A tryptophan lies on a strand of the target, the PurS subunit of phosphoribosylformylglycinamidine synthase from Actinomycetes, amid acidic side chains from nearby strands, a loop and a helix. The binder is a nanobody modelled against this patch. All structures and binding outcomes here are computational estimates, and none has been measured.

Target sequence: MPVPVAAAGKLLDVRCPSPGASTTTEEQHVARVVVEVMPKAEILDPQGQAITGALSRLGFAGVTDVRQGKRFELEVDGSVGDEELEKIAESLLANTVIEDWAIRRIDGDA

Starting nanobody: QVQLVESGGGLVQAEGSLRLSCLVSGDSSIIAPIGWYRQAPGKQREFVARITISGRTDYADSVRGRFTISKDNSKKTLYLQMGSLQPEDTAVYYCRLAAFPEYWGQGTQVTVSS

Co-folded model of the target and the binder:
Amino acid sequence: MPVPVAAAGKLLDVRCPSPGASTTTEEQHVARVVVEVMPKAEILDPQGQAITGALSRLGFAGVTDVRQGKRFELEVDGSVGDEELEKIAESLLANTVIEDWAIRRIDGDA
Amino acid sequence: QVQLVESGGGLVQAEGSLRLSCLVSGDSSIIAPIGWYRQAPGKQREFVARITISGRTDYADSVRGRFTISKDNSKKTLYLQMGSLQPEDTAVYYCRLAAFPEYWGQGTQVTVSS
């Protein structure tokens, strides 16, 4: 009748894998997700237009357009699916009336 | 590394219908809205329709009610069903994946005769 000692055992943390139990936990892996947000291509970007104008006045005439966006880096576990990521992007990260979003899952590529 | 290939364009009479397809191949790590743009000769490219992973759609006012965007994920294909076509809908239609940078197809010609 083995009694696992939580303080001394195979305990990685509170999710100690129990041999012979059904709680193998490889799904605890954290993955990286990048969400990029930019003004829609068909929509005027007032901040970018203002920057373009200021650059011209400062003497940087070769810059003919500027568009500004946001990048979010998320760490997610395996329970977070593609539709859930879409909800996150659309509800919190982007104003979908005037912005596009794109998500890329990244798994430690060099 | 994403490729988009449009098909289904052609000549159609006014008030007619046409269905465009866009086959998407390559990198599946990108999750982004996908849609249609069009460009008439001598004009700027303009937005037509887009659809998200969950199926939420958005349309330009000029096509709302006449065009329907849809997708079939198992076939990796985006569709544009175009109804009540008018001569003003004549353009090259492009498929776009709204990633950064974005991906475009080569386009398919749609010509609506009066």
């Amino acid at each position: 009748m083995p009694v696992p000692v939580a303080a001394a055992g195979k305990l990685l943390d509170v999710r100690c894998p129990s041999p012979g139990a059904s709680t193998t936990t490889e799904e605890q892996h954290v993955a990286r997700v990048v969400v990029e947000v930019m003004p829609k291509a068909e929509i005027l970007d007032p901040q970018g237009q203002a920057i373009t104008g200021a650059l011209s006045r400062l003497g940087f005439a070769g810059v003919t357009d500027v568009r500004q966006g946001k990048r979010f880096e998320l760490e997610v576990d395996g329970s977070v699916g593609d539709e859930e990521l879409e909800k996150i992007a659309e509800s919190l990260l982007a104003n979908t009336v005037i912005e596009d979003w794109a998500i890329r899952r990244i798994d430690g590529d060099a | 590394q994403v490729q988009l290939v449009e098909s289904g364009g052609g000549l159609v009479q006014a008030e007619g219908s046409l269905r465009l397809s866009c086959l998407v191949s390559g990198d599946s790590s990108i999750i982004a809205p996908i849609g249609w743009y069009r460009q008439a000769p001598g004009k700027q490219r303009e937005f037509v329709a887009r659809i998200t992973i969950s199926g939420r759609t958005d349309y330009a006012d000029s096509v709302r009610g006449r065009f329907t965007i849809s997708k079939d994920n198992s076939k990796k294909t985006l569709y544009l069903q175009m109804g009540s076509l008018q001569p003003e809908d004549t353009a090259v239609y492009y498929c776009r994946l709204a990633a950064f940078p974005e991906y475009w197809g080569q386009g398919t010609q749609v010509t609506v005769s009066s």

Numbering runs sequentially along each chain, without an antibody scheme, which makes the tryptophan target W101. At the start, the binder's CDR1 lies along the strand that carries it, CDR2 reaches target E42, E86, E90 and D100, and CDR3 covers target E36 and M38. Each variant is made from, and compared with, the best design so far, called the template.

What happens when the binder takes A32Q, S54T and D58E together?

The variant ranks worse, and the template stays. Binder Q32 rests on target A102 as the alanine did, T54 keeps its hydrogen bonds to target E86 and adds contact with E83, and E58 forms a salt bridge with target K40. Binder S29, however, loses its backbone hydrogen bond to target R105. That loss may outweigh the gains, but no single change can be blamed.

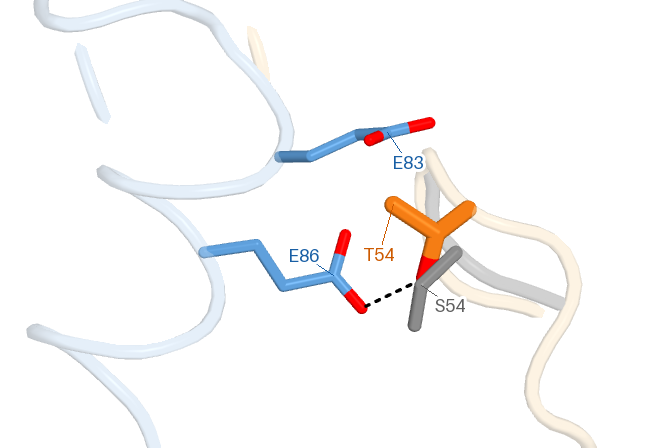
Binder S54T beside target E83 and E86, with the old side chain gray, the new one orange and target residues blue. These views use one predicted model apiece and draw its polar contacts as dashes; some don't hold up in repeat predictions, and the text doesn't count them.

How does the combination D27Q, A32S and R96K fare?

It ranks about the same and is not kept. The pose moves, and the salt bridges from binder D27 to target R104 and from binder R96 to target D100 disappear. In return, the hydroxyl of binder S32 bonds to the backbone of target I103, and binder S29 engages target R105 further. These CDR1 gains may offset the lost charge pairs.

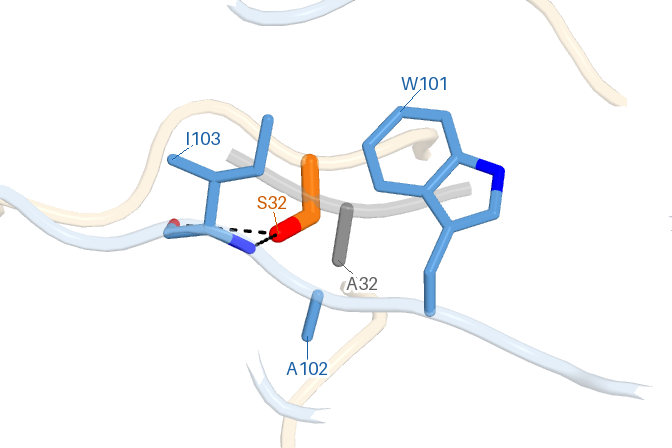
Binder A32S with target W101, A102 and I103.

What do P33V, D58Y and A99W do to the design?

They are predicted to weaken binding and are dropped. In the template, binder P33 lies against target W101, D58 has no lasting partner, and A99 only grazes target A102. The variant cannot be placed reliably, so there are no new contacts to interpret. Losing proline's rigidity or crowding the interface with tryptophan are both possible causes.

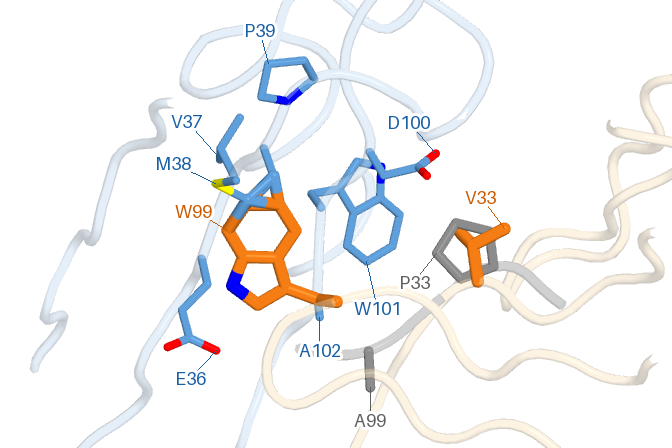
Binder A99W and P33V with target E36 to P39 and D100 to A102.

Where does a variant with I31F, R50W and R56S rank?

It ranks worse than the template. Binder F31 preserves the backbone bond to target I103 and reaches target L85. Replacing R50, though, removes salt bridges to target E42 and D100, and replacing R56 removes the bridge to target E90. Binder R96 also lets go of target D100. Stripping positive charge from a face that meets so many carboxylates is a likely cost.

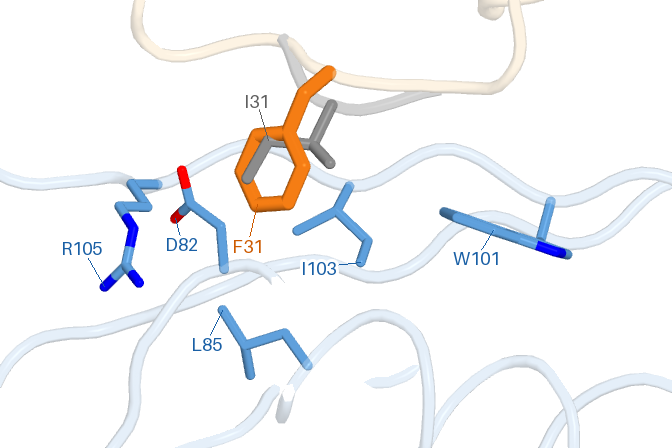
Binder I31F among target D82, L85, W101, I103 and R105.

What is the effect of F100M alone, in CDR3?

Predicted binding is essentially unchanged, and the template keeps its phenylalanine. The binder's methionine covers the same target residues as the ring (E36, M38, D100, W101 and A102) and adds V37. Elsewhere, binder I53 gains contact with the target helix while binder Y37 and F47 leave target E42. An aromatic ring seems unnecessary here if another sizeable nonpolar side chain takes its place.

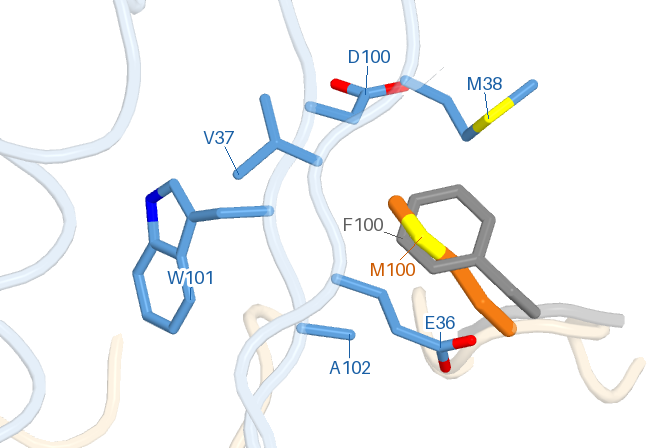
Binder F100M with target E36 to M38 and D100 to A102.

How do S28T and T52V compare with the template?

The pair ranks better and becomes the template. Binder position 28 has no stable contact before or after. At 52, valine swaps threonine's hydroxyl for a methyl group, giving up a hydrogen bond to target E86 but still touching that residue and now meeting target W101. Binder I31 also reaches this tryptophan. Better nonpolar cover of its ring is a plausible explanation, though the two changes are not tested apart.

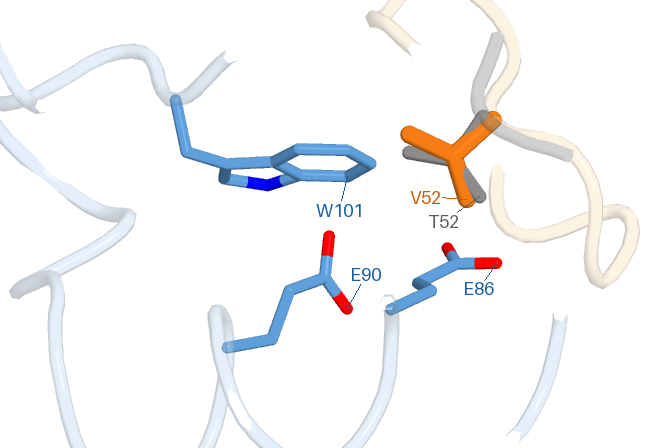
Binder T52V with target E86, E90 and W101.

What follows from I31D, R56N and F100M?

The variant is predicted to bind more weakly and is set aside. Binder D31 keeps the backbone bond to target I103 but brings a negative charge close to target E86. Binder N56 only brushes target E90, where arginine made a salt bridge. Since F100M was neutral on the earlier template and makes the same contacts here, the two charge changes are the likelier causes.

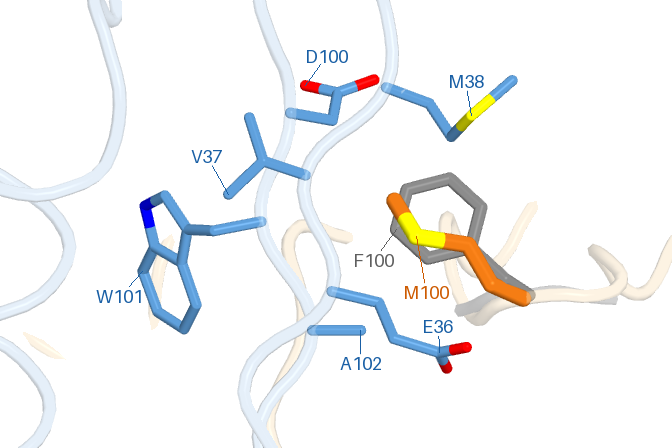
Binder F100M near target E36, V37, M38, D100, W101 and A102.

How does the binder respond to I31K, D58E and A98G?

It is predicted to bind more tightly, and all three changes carry forward. Binder K31 retains the backbone bond to target I103 without isoleucine's side-chain packing, and its charge may suit the acidic surroundings. Binder E58, longer than aspartate, reaches target K40 for a salt bridge, while G98 stays at the edge of contact. Framework residues Y37 and F47 settle against target E42. D58E also appeared in a variant that ranked worse, so its bridge does not guarantee a gain.

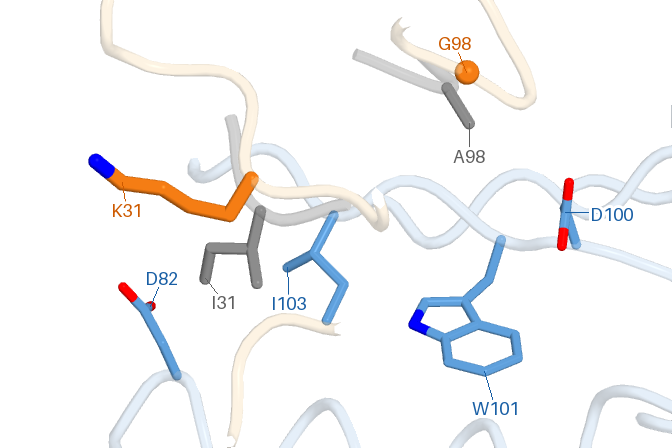
Binder I31K and A98G with target D82, D100, W101 and I103.

What comes of combining S54G, R56L and A99L?

This variant ranks far worse. Binder G54 loses serine's hydrogen bonds to target E86, and L56 cannot replace the salt bridge to target E90. Binder L99 still lies against target M38, D100 and W101, but without alanine's backbone bond to W101. The nanobody shifts, and new bridges from its K31 to target D82 and E86 apparently fail to compensate for CDR2's lost contacts on the helix.

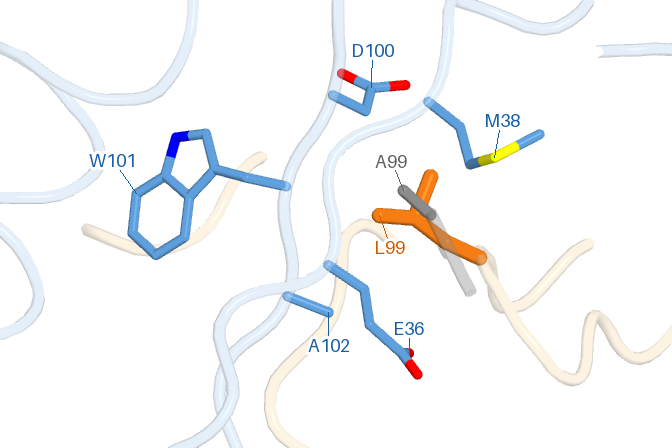
Binder A99L with target E36, M38, D100, W101 and A102.

What if the changes are K31Y and R96I?

Predicted binding is much weaker, so the template stands. Binder Y31 keeps the backbone bond to target I103 and leans on target D82. Binder I96 loses arginine's salt bridge to target D100 and its contact with A41. Nearby, binder A99 loses its backbone bond to target W101, and binder E102 its bridge to target R67. The losses cluster around CDR3, which points to R96I without proving it responsible.

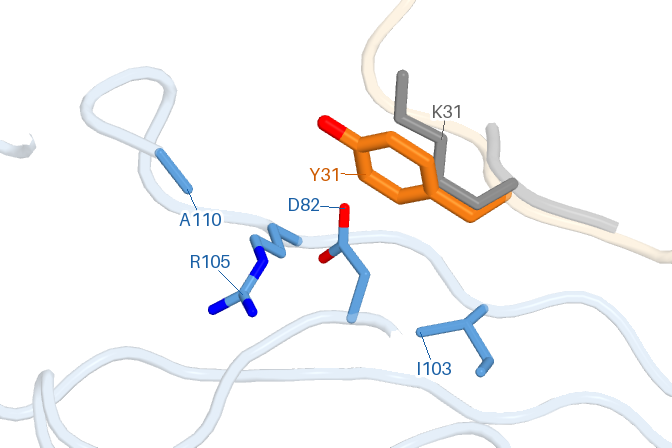
Binder K31Y with target D82, I103 and R105.

How do R50T and V52P, both in CDR2, turn out?

Together they rank far worse. Binder R50 lies along target K40 and bridges to target E42 and D100, and the short, neutral threonine does none of this. Binder P52 leaves target E86 and W101 and merely skims E90. The pose changes, and binder Y37 comes off the target's A41 and E42. Either change could contribute.

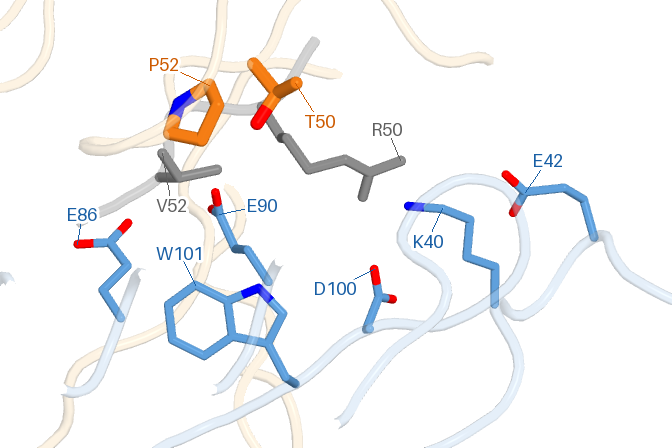
Binder R50T and V52P with target K40, E42, E86, E90, D100 and W101.

What does I53N do on its own?

It ranks better and joins the template. Isoleucine bonded to target E86 through its backbone, whereas asparagine does so through its side chain and still rests against the glutamate. Binder S54 loses its hydrogen bonds to that same residue, and binder V52 no longer touches it. A polar amide may suit the acidic helix better than a hydrocarbon, although the contacts alone do not fully explain the gain.

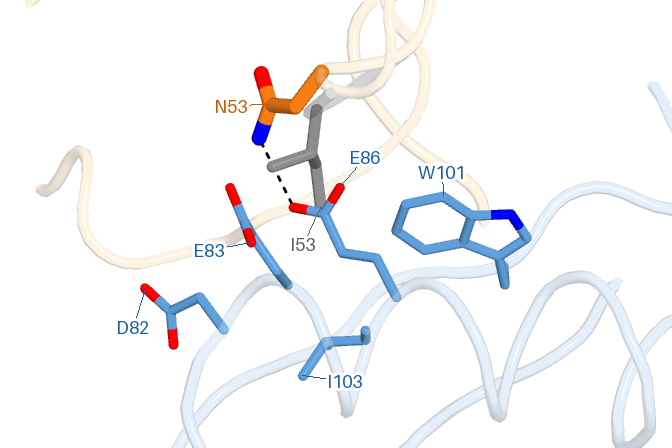
Binder I53N with target D82, E83, E86, W101 and I103.

Where do S29T and R50K leave the design?

They leave it ranking far worse than the template. Binder position 29 is marginal to the interface as either serine or threonine. Binder K50 keeps the bridge to target D100 but loses the one to E42, while remaining near the like charge of target K40. Positive charge alone seems insufficient, probably because arginine's broad guanidinium group can span carboxylates that lysine's amine cannot.

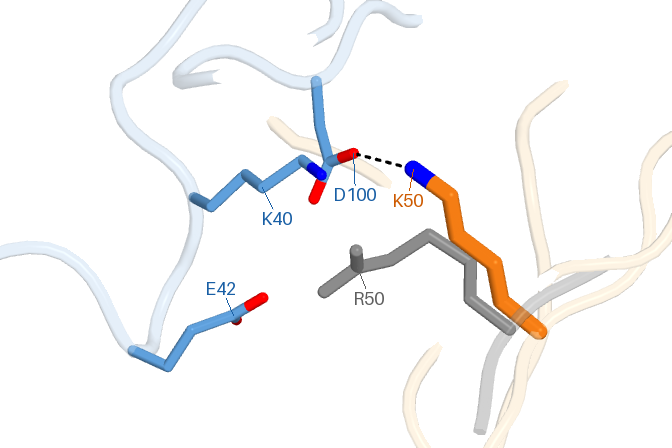
Binder R50K with target K40, E42 and D100.

What is the result of K31R with R50D?

The variant is predicted to bind far more weakly. Binder R31 gains a salt bridge to target D82, but D50 makes no lasting contact, the nanobody moves, and binder Y37 loses target A41 and E42. A carboxylate at position 50 would be expected to repel the acidic residues that arginine paired with.

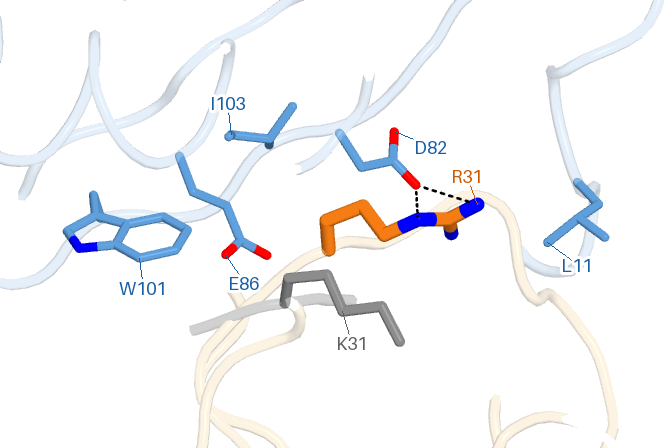
Binder K31R with target D82, E86, W101 and I103.

How does the single change P33D fare?

It ranks far worse and yields no trustworthy model of the complex. In the template, binder P33 sits against target D100 and W101. Aspartate would put like charges together, remove a nonpolar partner for the tryptophan and loosen the backbone, though these remain inferences from the old contacts.

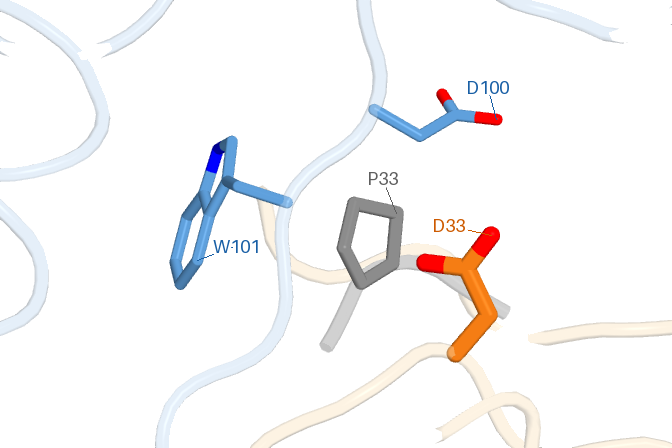
Binder P33D with target D100 and W101.

What happens with R50A alone?

Binding is predicted to be far weaker, and the template is retained. The binder's alanine reaches neither target E42 nor D100, and little else changes beyond small adjustments around target E86. With no accompanying change, this variant isolates the value of R50, whose salt bridges appear to outweigh any repulsion from target K40.

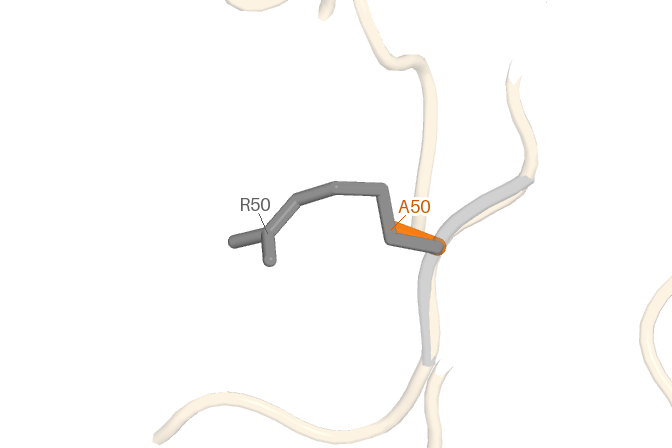
Binder R50A, with the old binder laid onto the new pose and no target residue near enough to draw.

The best design overall is the template that took up I53N. It also carries S28T, I31K, T52V, D58E and A98G, ranks far better than the starting nanobody, and has a confidently predicted interface.

Its sequence: QVQLVESGGGLVQAEGSLRLSCLVSGDTSIKAPIGWYRQAPGKQREFVARIVNSGRTEYADSVRGRFTISKDNSKKTLYLQMGSLQPEDTAVYYCRLGAFPEYWGQGTQVTVSS

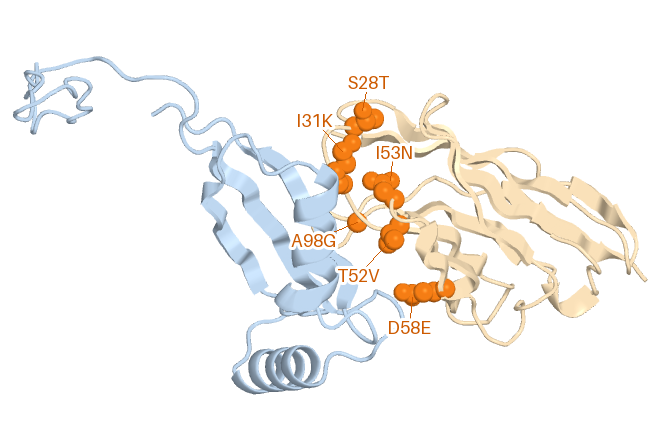
The whole final complex, with the target pale blue, the binder pale orange and side chains that differ from the start as orange spheres.

Against this target, the predictions favor a binder that meets the carboxylates with well-placed arginines. The clearest case is binder R50, which spans target E42 and D100: every variant replacing it ranks worse, even with lysine. Binder R56, paired with target E90, and R96, paired with target D100, also look worth keeping, although the evidence comes from combined changes and one variant with R96K holds level.

Around target W101, the predictions favor compact nonpolar side chains, proline at binder position 33 and valine at 52. Asparagine is preferred to isoleucine at 53, facing target E86. Binder E58 complements target K40, and framework Y37 and F47 support the contact with target E42. Binder position 31 bonds to target I103 through its backbone with every side chain tried, while position 100 accepts phenylalanine or methionine. The changes to avoid are those that put acidic residues at binder positions 31, 33 or 50, trade the arginines for neutral side chains, or strip CDR2 of its polar contacts with the target helix.